The surface of acylphosphatase that the binder covers is made mostly of strands and loops, with part of a helix, and it mixes greasy, glycine-rich and charged patches. The protein is a small enzyme that hydrolyses acyl phosphates. Every structure and every outcome here is computed, not measured, so real binding may differ from what the model predicts.

Target, acylphosphatase: MKRVRVKIFGRVQGVFFRYNTRKIAERLGVKGWIRNCEDGSVEAVFEGEDKAVDKIIKWCHKGPSLAKVEKVDVEEEIYRGEFKDFRIVY

Starting binder, an antibody Fv: VH: EVQLVESGGGLVQPGGSLRLSCAASGFTISKYMIHWVRQAPGKGLEWVASISLKNGYTYYADSVKGRFTISADTSKNTAYLQMNSLRAEDTAVYYCARFITTPTTDEPRSYWGQGTLVTVSS VL: DIQMTQSPSSLSASVGDRVTITCRASQSDIDDLAWYQQKPGKAPKLLIYSYSNLASGVPSRFSGSRSGTDFTLTISSLQPEDFATYYCQQKEFYPYTFGEGTKVEIK

Predicted structure:
């Protein structure tokens, strides 16, 4: 089990990034949240099994077909088990 | 106090050019997306362009792509809309805006300038 | 592109009336939906964000809701200052798009 915070830079808002990340998180059993930031980046927190979290981080480097991901900053955090699902937040 | 002030509107002939300015105060323009929205007389709102300085990306409506360029000058804390090859249908009040500023610290609101009128006619 | 079909285009109402305005999105999975109020000669003012959240300083008589692809702005008891044009806007996918507007007039 691990928890990570990611910040995703590029052409990443307005391209279904948050929607597709939620679909993948649900499929992998990853919990947490994702949001659009005011600076045009996307931020997420992922909690789950180590392999599942690694897979969704790998997805974030590519994103959906309309996205252009320039950079993904990943920060490990202490696992808390605090999420029941994966949600888009505002 | 956050403010956005547009300037540079006026009367221009079809095929002409005009540069709009959006002077920002009370915040640092490089930390926020800036949007241009226009409203033709008696009509609704139409999104025109957006810029993210942090991510280095610009976005355009199809109706203006290739003719308009959004940019910013961080030293002047000002965004710009360069409008080329102007057409009658570009006649509108042009607003610059920050869409909603939430939830990390503050009261959820958007910020809009007063608008600047562009009239394209022969 | 996502079309936002707003209805009605205009309505007449009296002070104290309950007013309902609807926007329908041309596709599902739109959560980032805002409602704006605009008075003549003024910039739009944000009322609702994320389809149901009240913006800062907006009176509680304004509320928003969603059912599927239908988004509703409700004014529970219309006040004299509420006579204006109202717009929805989706910010989920570029191009960001507005509804055509609803003009609320005094009956």
């Amino acid at each position: 089990m691990k928890r990570v915070r990611v910040k995703i830079f590029g052409r990443v808002q307005g391209v279904f990034f948050r929607y597709n990340t939620r679909k993948i998180a649900e499929r992998l059993g990853v919990k947490g949240w994702i949001r659009n930031c005011e600076d045009g980046s996307v931020e997420a927190v992922f909690e789950g099994e180590d392999k599942a979290v690694d897979k969704i981080i790998k997805w974030c480097h590519k994103g959906p077909s309309l996205a252009k991901v320039e950079k993904v900053d990943v920060e490990e955090e202490i696992y808390r088990g605090e999420f029941k699902d994966f949600r888009i937040v505002y | 106090e956050v403010q956005l002030v547009e300037s540079g509107g006026g009367l221009v002939q079809p095929g002409g050019s005009l540069r709009l300015s959006c002077a920002a105060s009370g915040f640092t323009i490089s930390k926020y997306m800036i949007h241009w929205v226009r409203q033709a007389p008696g009509k609704g709102l139409e999104w025109v362009a957006s810029i993210s300085l942090k991510n280095g990306y610009t976005y355009y409506a199809d109706s203006v792509k290739g003719r308009f360029t959004i940019s910013a000058d961080t030293s002047k804390n000002t965004a710009y809309l360069q409008m080329n090859s102007l057409r009658a249908e570009d006649t509108a009040v042009y607003y610059c805006a920050r869409f909603i500023t939430t939830p990390t610290t503050d009261e959820p609101r958007s910020y809009w300038g007063q608008g600047t009128l562009v009239t394209v006619s022969s | 592109d996502i079309q936002m079909t707003q209805s009605p285009s205009s309505l007449s109402a009296s002070v104290g009336d309950r007013v309902t305005i609807t926007c329908r999105a041309s596709q599902s999975d739109i959560d980032d939906l805002a409602w704006y109020q605009q008075k003549p000669g003024k910039a739009p003012k944000l009322l609702i964000y994320s389809y149901s959240n009240l913006a800062s300083g907006v009176p509680s008589r304004f509320s928003g809701s969603r059912s599927g692809t239908d988004f509703t702005l409700t004014i529970s008891s219309l006040q004299p200052e509420d006579f204006a044009t109202y717009y929805c806007q989706q910010k989920e996918f570029y191009p960001y798009t507005f509804g055509e507007g609803t003009k609320v007039e005094i009956k």

H: and L: mark the binder's heavy and light chains, and residues without a prefix belong to the target. Numbering runs sequentially along each chain. In the starting model, the second heavy-chain loop lies over Phe9, Gly10, Arg11 and Asp39, with H: Tyr57 reaching Glu70. H: Tyr32 and H: Met33 sit by Glu38. The light chain covers Gln13 to Tyr19, and both chains touch Tyr90. This design is the first incumbent.

Judged against the incumbent, the mutant with L: tyrosine 94 to arginine and L: tyrosine 96 to histidine is predicted to bind the target far less well, so the incumbent stays. Before the swaps, L: Tyr94 lies on Gln13 and Gly14 and pairs with Gly14 backbone to backbone, while L: Tyr96 only grazes Gln13. The model cannot place this mutant reliably, so no new contacts can be read. A long, charged arginine may suit this stretch less than an aromatic ring, but the two swaps are not separated.

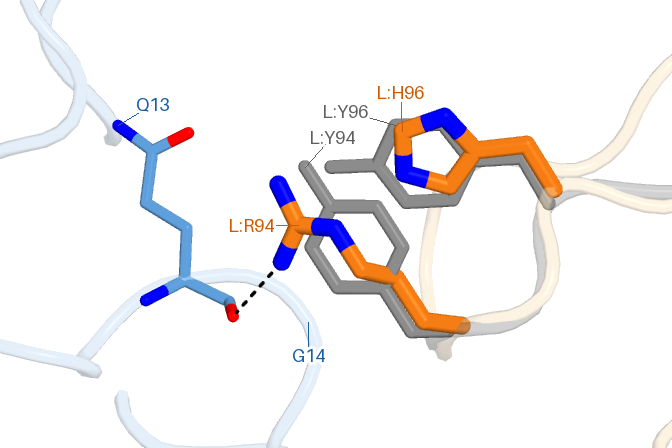
Close-up of L: tyrosine 94 to arginine and L: tyrosine 96 to histidine near Gln13 and Gly14, with the old side chains gray, the new ones orange and the target's residues blue. Dashes in these pictures mark polar contacts in a single prediction; some don't hold up in repeat predictions, and the text doesn't count them.

In the mutant with H: tyrosine 59 to glycine and L: serine 50 to alanine, predicted recognition of the target is about equal to the incumbent's, and the incumbent stays. H: Tyr59 rests on Arg11, and glycine leaves that contact empty. L: Ala50 still touches Tyr90, as serine does. The ring on Arg11 seems to contribute little, unless the alanine compensates.

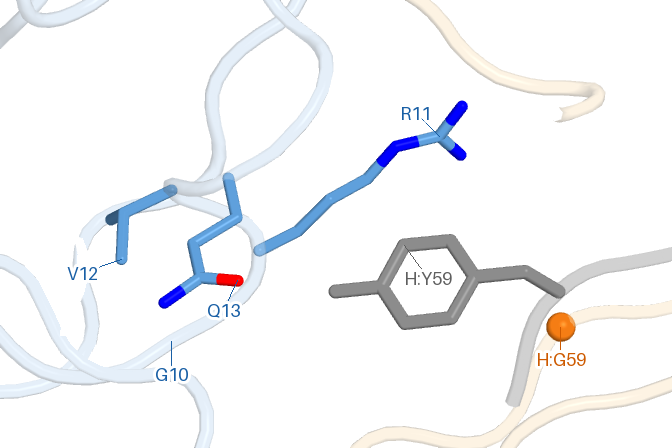
Close-up of H: tyrosine 59 to glycine, with Gly10, Arg11, Val12 and Gln13 drawn.

Introduced into the incumbent, H: threonine 104 to aspartate produces no real net change in predicted binding, and the incumbent stays. The threonine, in the third heavy-chain loop, has no lasting contact. The aspartate forms a salt bridge with Arg35 but also sits near Glu38, which carries the same negative charge. Attraction and repulsion may roughly cancel.

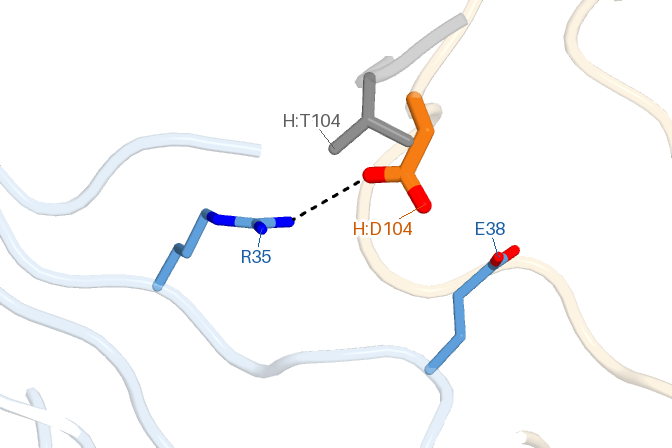
Close-up of H: threonine 104 to aspartate, with Arg35 and Glu38 drawn.

H: asparagine 55 to glycine together with L: glutamate 92 to glutamine, both within the binding region, is expected to disfavor binding, and the incumbent stays. H: Asn55 lies on Phe9, Gly10 and Ser41, and its side chain hydrogen-bonds to the backbone of Gly10, Asp39 and Gly40. Glycine keeps only glancing contacts. L: Gln92 trades a salt bridge with Arg18 for a hydrogen bond to Tyr19. The missing asparagine side chain is a plausible cause, though this pair cannot prove it.

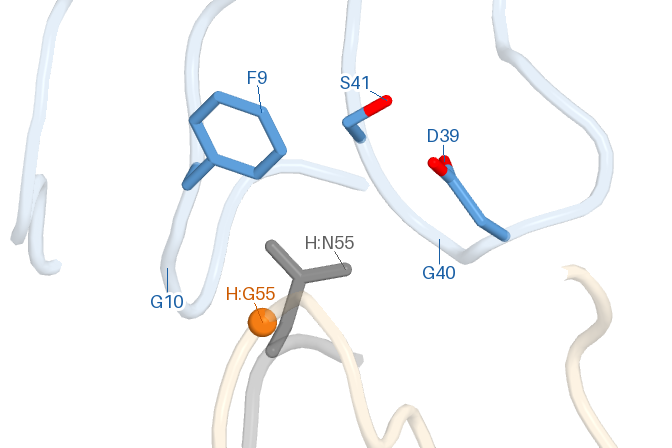
Close-up of H: asparagine 55 to glycine, with Phe9, Gly10, Asp39, Gly40 and Ser41 drawn.

Consequence of H: methionine 33 to asparagine with L: phenylalanine 93 to tyrosine: much weaker binding, by prediction, and the incumbent stays. H: Asn33 keeps the backbone pairing with Glu38 and gains a hydrogen bond to Gln13, but gives up methionine's contact with Gly40. L: Tyr93 touches Val15 and Leu66 as well as Phe16, where phenylalanine meets Phe16 alone. The contacts do not explain so large a loss.

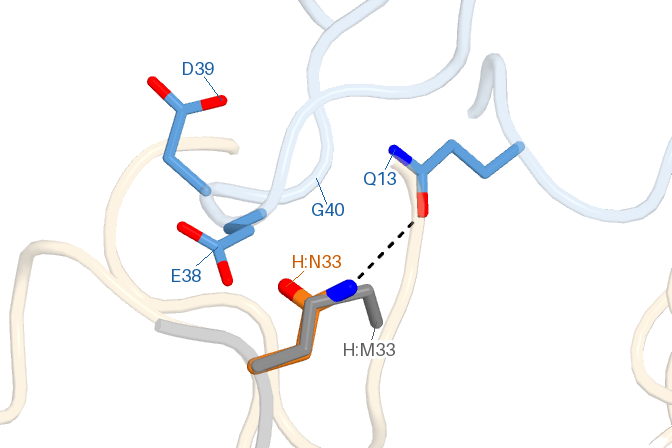
Close-up of H: methionine 33 to asparagine, with Gln13, Glu38, Asp39 and Gly40 drawn.

Given H: lysine 54 to proline and H: tyrosine 57 to phenylalanine, the model expects diminished binding, and the incumbent stays. H: Pro54 still meets Asp39 but no longer Phe9. H: Phe57 keeps tyrosine's contacts with Gly10, Arg11 and Glu70 and adds Lys68, yet without a hydroxyl it cannot hydrogen-bond to Glu70. That lost bond may matter, as may the lost lysine.

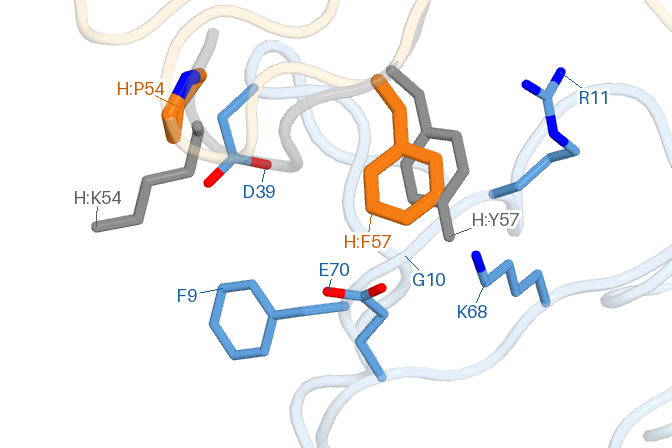
Close-up of H: tyrosine 57 to phenylalanine and H: lysine 54 to proline, with Phe9, Gly10, Arg11, Asp39, Lys68 and Glu70 drawn.

Judged against the incumbent, H: tyrosine 57 to arginine with L: aspartate 31 to tyrosine is predicted to confer far poorer binding, and the incumbent stays. H: Tyr57 lies on Gly10, Arg11 and Glu70; L: Asp31, in the first light-chain loop, touches Tyr90. No reliable placement emerges for the mutant, so its contacts explain nothing. One possible problem is the positive arginine arriving beside Arg11.

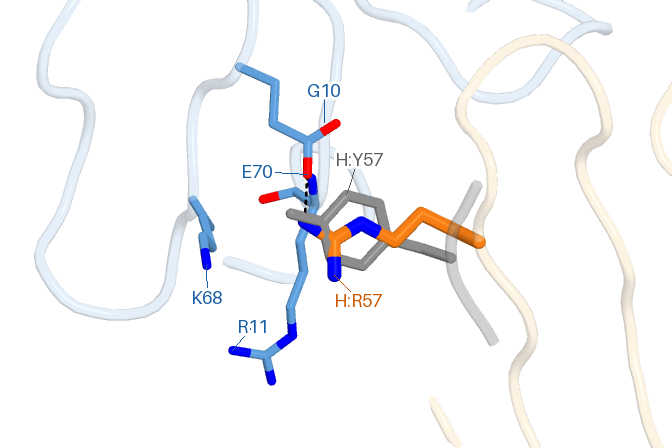
Close-up of H: tyrosine 57 to arginine, with Gly10, Arg11, Lys68 and Glu70 drawn.

In the mutant with H: threonine 102 to serine and L: aspartate 29 to asparagine, recognition of the target is predicted to be improved, and this mutant becomes the incumbent. H: Thr102 merely grazes Glu38 and Tyr90, whereas serine settles against Tyr90. L: Asn29 still lies on Tyr19 but drops aspartate's hydrogen bond to it. Contacts are lost as well as gained, so they explain the result only weakly, and neither swap can claim it.

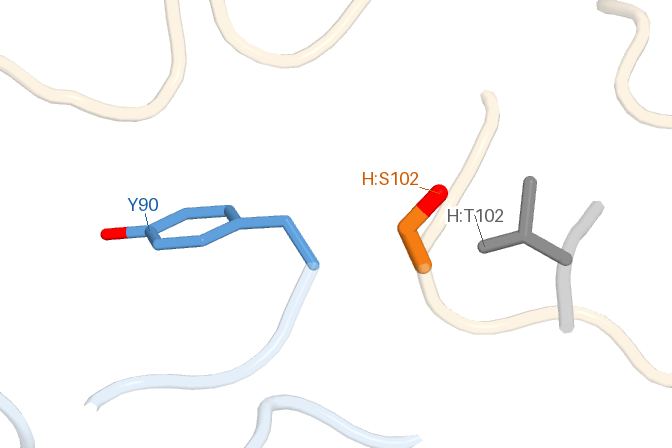
Close-up of H: threonine 102 to serine, with Tyr90 drawn and the old binder laid onto the new pose.

Introduced into the new incumbent, H: serine 52 to lysine with L: serine 50 to tryptophan produces a large predicted loss in binding, and the incumbent stays. H: Ser52 hydrogen-bonds to the backbone of Asp39, and L: Ser50 touches Tyr90. Both replacements are much bulkier, and the model finds no dependable pose. Crowding is a reasonable guess, at either site or both.

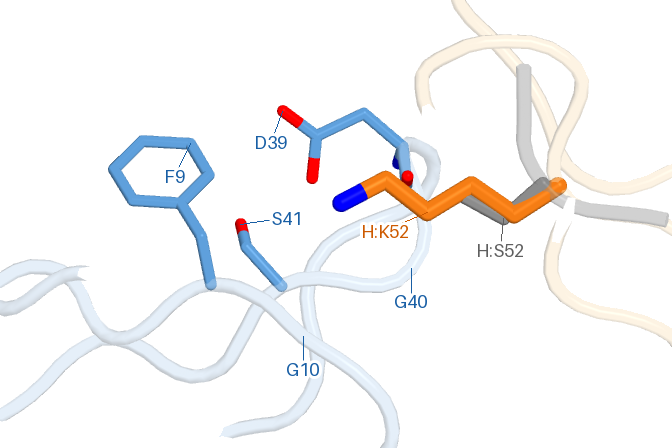
Close-up of H: serine 52 to lysine, with Phe9, Gly10, Asp39, Gly40 and Ser41 drawn.

H: tyrosine 32 to tryptophan, within the binding region, is predicted to disfavor binding, and the incumbent stays. Both side chains lie against Glu38, so the listed contacts do not explain the loss. Tryptophan's extra size may be awkward here, and this time the swap stands alone.

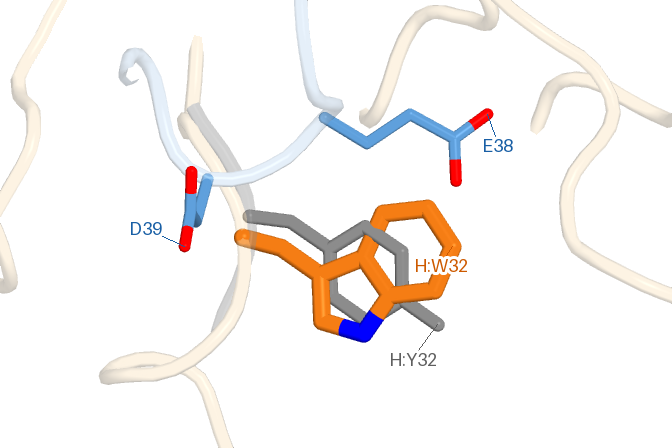
Close-up of H: tyrosine 32 to tryptophan, with Glu38 and Asp39 drawn.

Consequence of L: phenylalanine 93 to valine: strengthened binding, as modelled, and the mutant becomes the incumbent. In the outgoing design the phenylalanine touches Val15, Phe16 and Leu66. Valine keeps Phe16 and meets Gly14 instead of the other two. A smaller greasy side chain may simply fit better, which would agree with the poor showing of the larger tyrosine, though that came with a second swap.

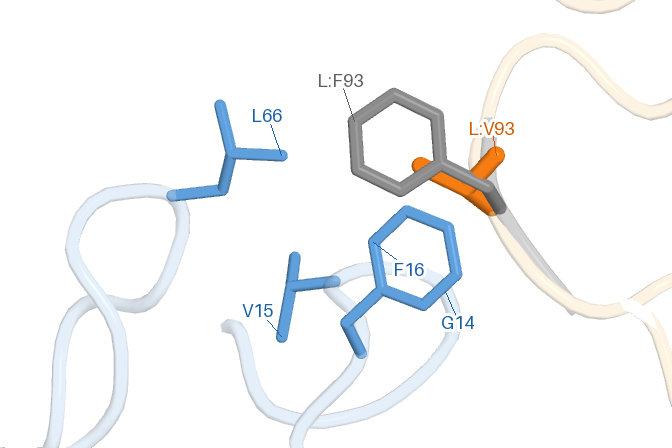
Close-up of L: phenylalanine 93 to valine, with Gly14, Val15, Phe16 and Leu66 drawn.

Given L: serine 50 to leucine and L: glutamate 92 to glutamine, the model expects greatly improved binding, and this mutant becomes the incumbent. Serine touches only Tyr90; leucine spreads over Ile88, Val89 and Tyr90. L: Gln92 stays on Phe16 but gives up the salt bridge with Arg18. Elsewhere, H: Arg98 forms a salt bridge with Glu38, H: Ile100 meets Tyr90, and H: Ser102 hydrogen-bonds to Arg35. Leucine's greasy contact is a likely contributor, but the swaps are untested apart.

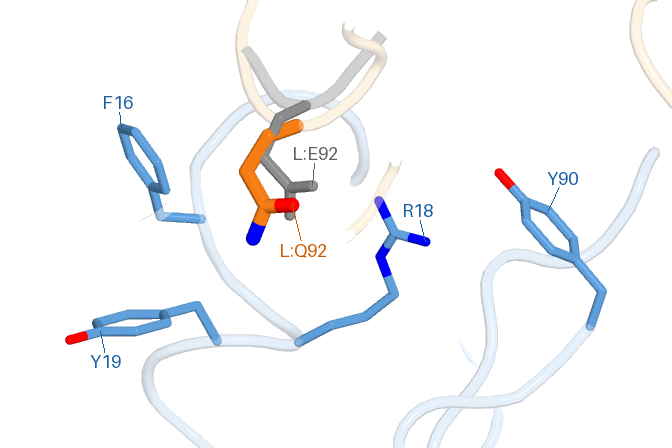
Close-up of L: glutamate 92 to glutamine, with Phe16, Arg18, Tyr19 and Tyr90 drawn.

Judged against this incumbent, H: threonine 58 to serine with L: tyrosine 94 to proline is predicted to confer far poorer binding, and the incumbent stays. H: Thr58 only brushes Arg11, while L: Tyr94 holds Gln13 and Gly14 and pairs with the Gly14 backbone. The mutant has no trustworthy pose. Proline, with its rigid ring and no backbone N–H, may upset that pairing.

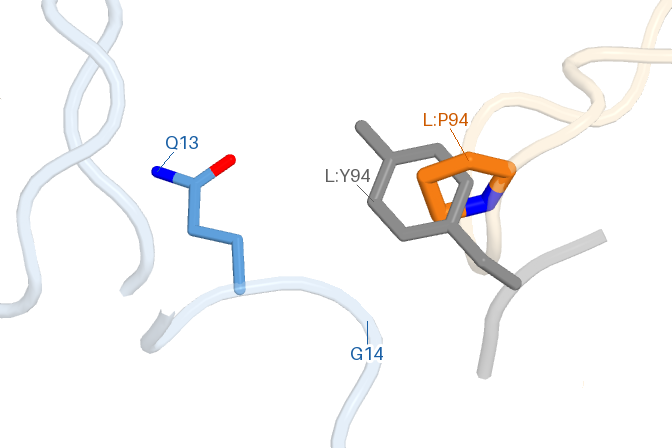
Close-up of L: tyrosine 94 to proline, with Gln13 and Gly14 drawn.

In the mutant with H: threonine 58 to phenylalanine and L: leucine 50 to isoleucine, predicted recognition of the target is far poorer, and the incumbent stays. H: Phe58 still only skims Arg11. L: Ile50 keeps Tyr90 but loses Ile88 and Val89, and H: Ile100 lets go of Tyr90. Isoleucine is as greasy as leucine but differently branched, so shape may matter at this spot, if the phenylalanine is not to blame.

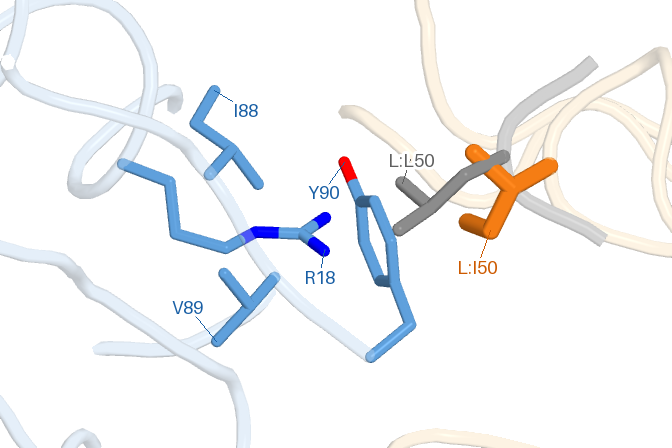
Close-up of L: leucine 50 to isoleucine, with Arg18, Ile88, Val89 and Tyr90 drawn.

Introduced into the incumbent, H: serine 102 to alanine produces about no net change in predicted binding, and the incumbent stays. Alanine cannot make serine's side-chain hydrogen bond to Arg35, but its backbone still bonds to Glu38. The side-chain bond therefore appears to add little.

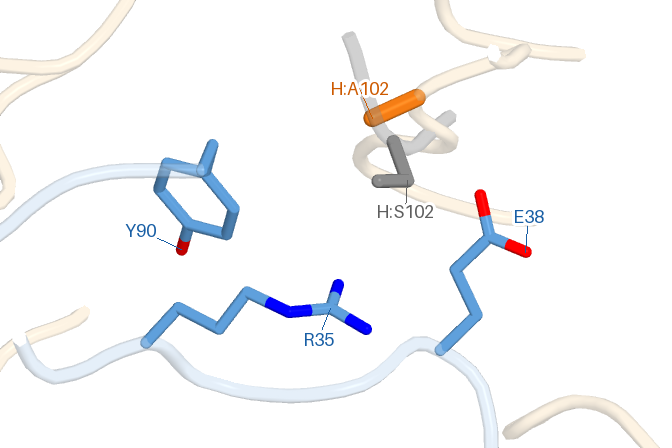
Close-up of H: serine 102 to alanine, with Arg35, Glu38 and Tyr90 drawn.

H: tyrosine 32 to asparagine with H: tyrosine 57 to arginine, both within the binding region, is expected to disfavor binding, and the incumbent stays. H: Asn32 only grazes Glu38 and Asp39. H: Arg57 keeps Gly10 and Arg11 and forms a salt bridge with Glu70, while H: Lys54 and H: Asn55 both come away from Phe9. The new salt bridge does not seem to make up for two lost aromatic rings.

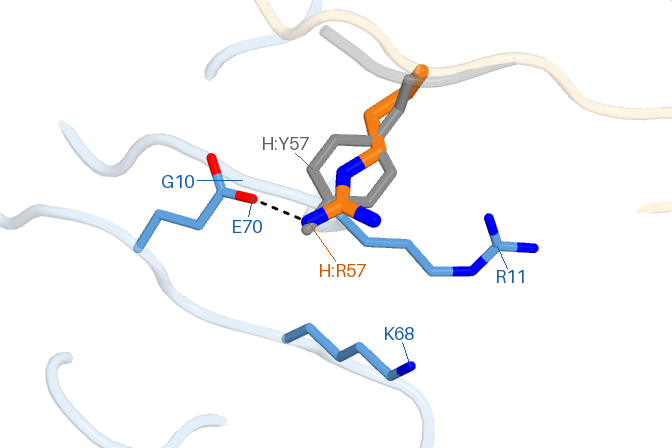
Close-up of H: tyrosine 57 to arginine, with Gly10, Arg11, Lys68 and Glu70 drawn.

The overall best is the mutant that brought in L: Leu50 and L: Gln92, which also carries H: Ser102, L: Asn29 and L: Val93. It is predicted to bind far better than the starting design.

Final binder: VH: EVQLVESGGGLVQPGGSLRLSCAASGFTISKYMIHWVRQAPGKGLEWVASISLKNGYTYYADSVKGRFTISADTSKNTAYLQMNSLRAEDTAVYYCARFITSPTTDEPRSYWGQGTLVTVSS VL: DIQMTQSPSSLSASVGDRVTITCRASQSNIDDLAWYQQKPGKAPKLLIYLYSNLASGVPSRFSGSRSGTDFTLTISSLQPEDFATYYCQQKQVYPYTFGEGTKVEIK

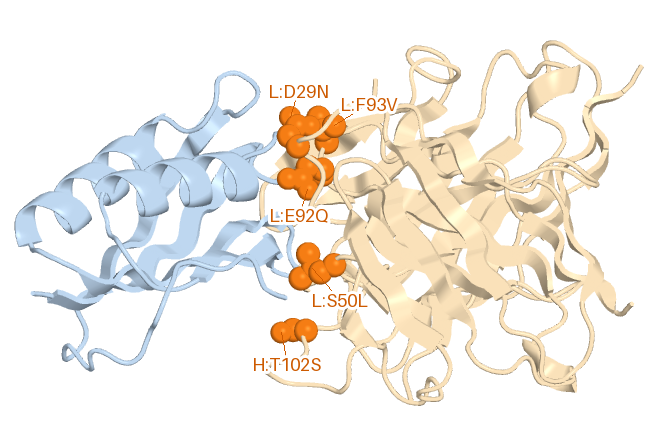
The whole final complex, with the target pale blue, the binder pale orange and the side chains that differ from the start shown as orange spheres.

What the predictions favor on this target is a polar and aromatic heavy-chain grip beside a compact, greasy light-chain one. At H: 57, tyrosine offers both a ring for Gly10 and Arg11 and a hydroxyl for Glu70; phenylalanine and arginine appear only in losing pairs. At H: 32, tyrosine against Glu38 is preferred to tryptophan, and probably to asparagine. H: Asn55 is worth keeping for its bonds to the target's backbone, though its loss was tested only alongside L: Gln92, which later sits in the best design.

On the light chain, position 93 favors small, greasy valine over phenylalanine. Position 50 seems to want leucine, which covers Ile88, Val89 and Tyr90; tryptophan and isoleucine are best avoided, with the caution that each was paired. L: Tyr94 looks worth keeping over Gly14, since arginine and proline both accompany large predicted losses. H: 102 and H: 104 are more forgiving: alanine at the first and aspartate at the second change little.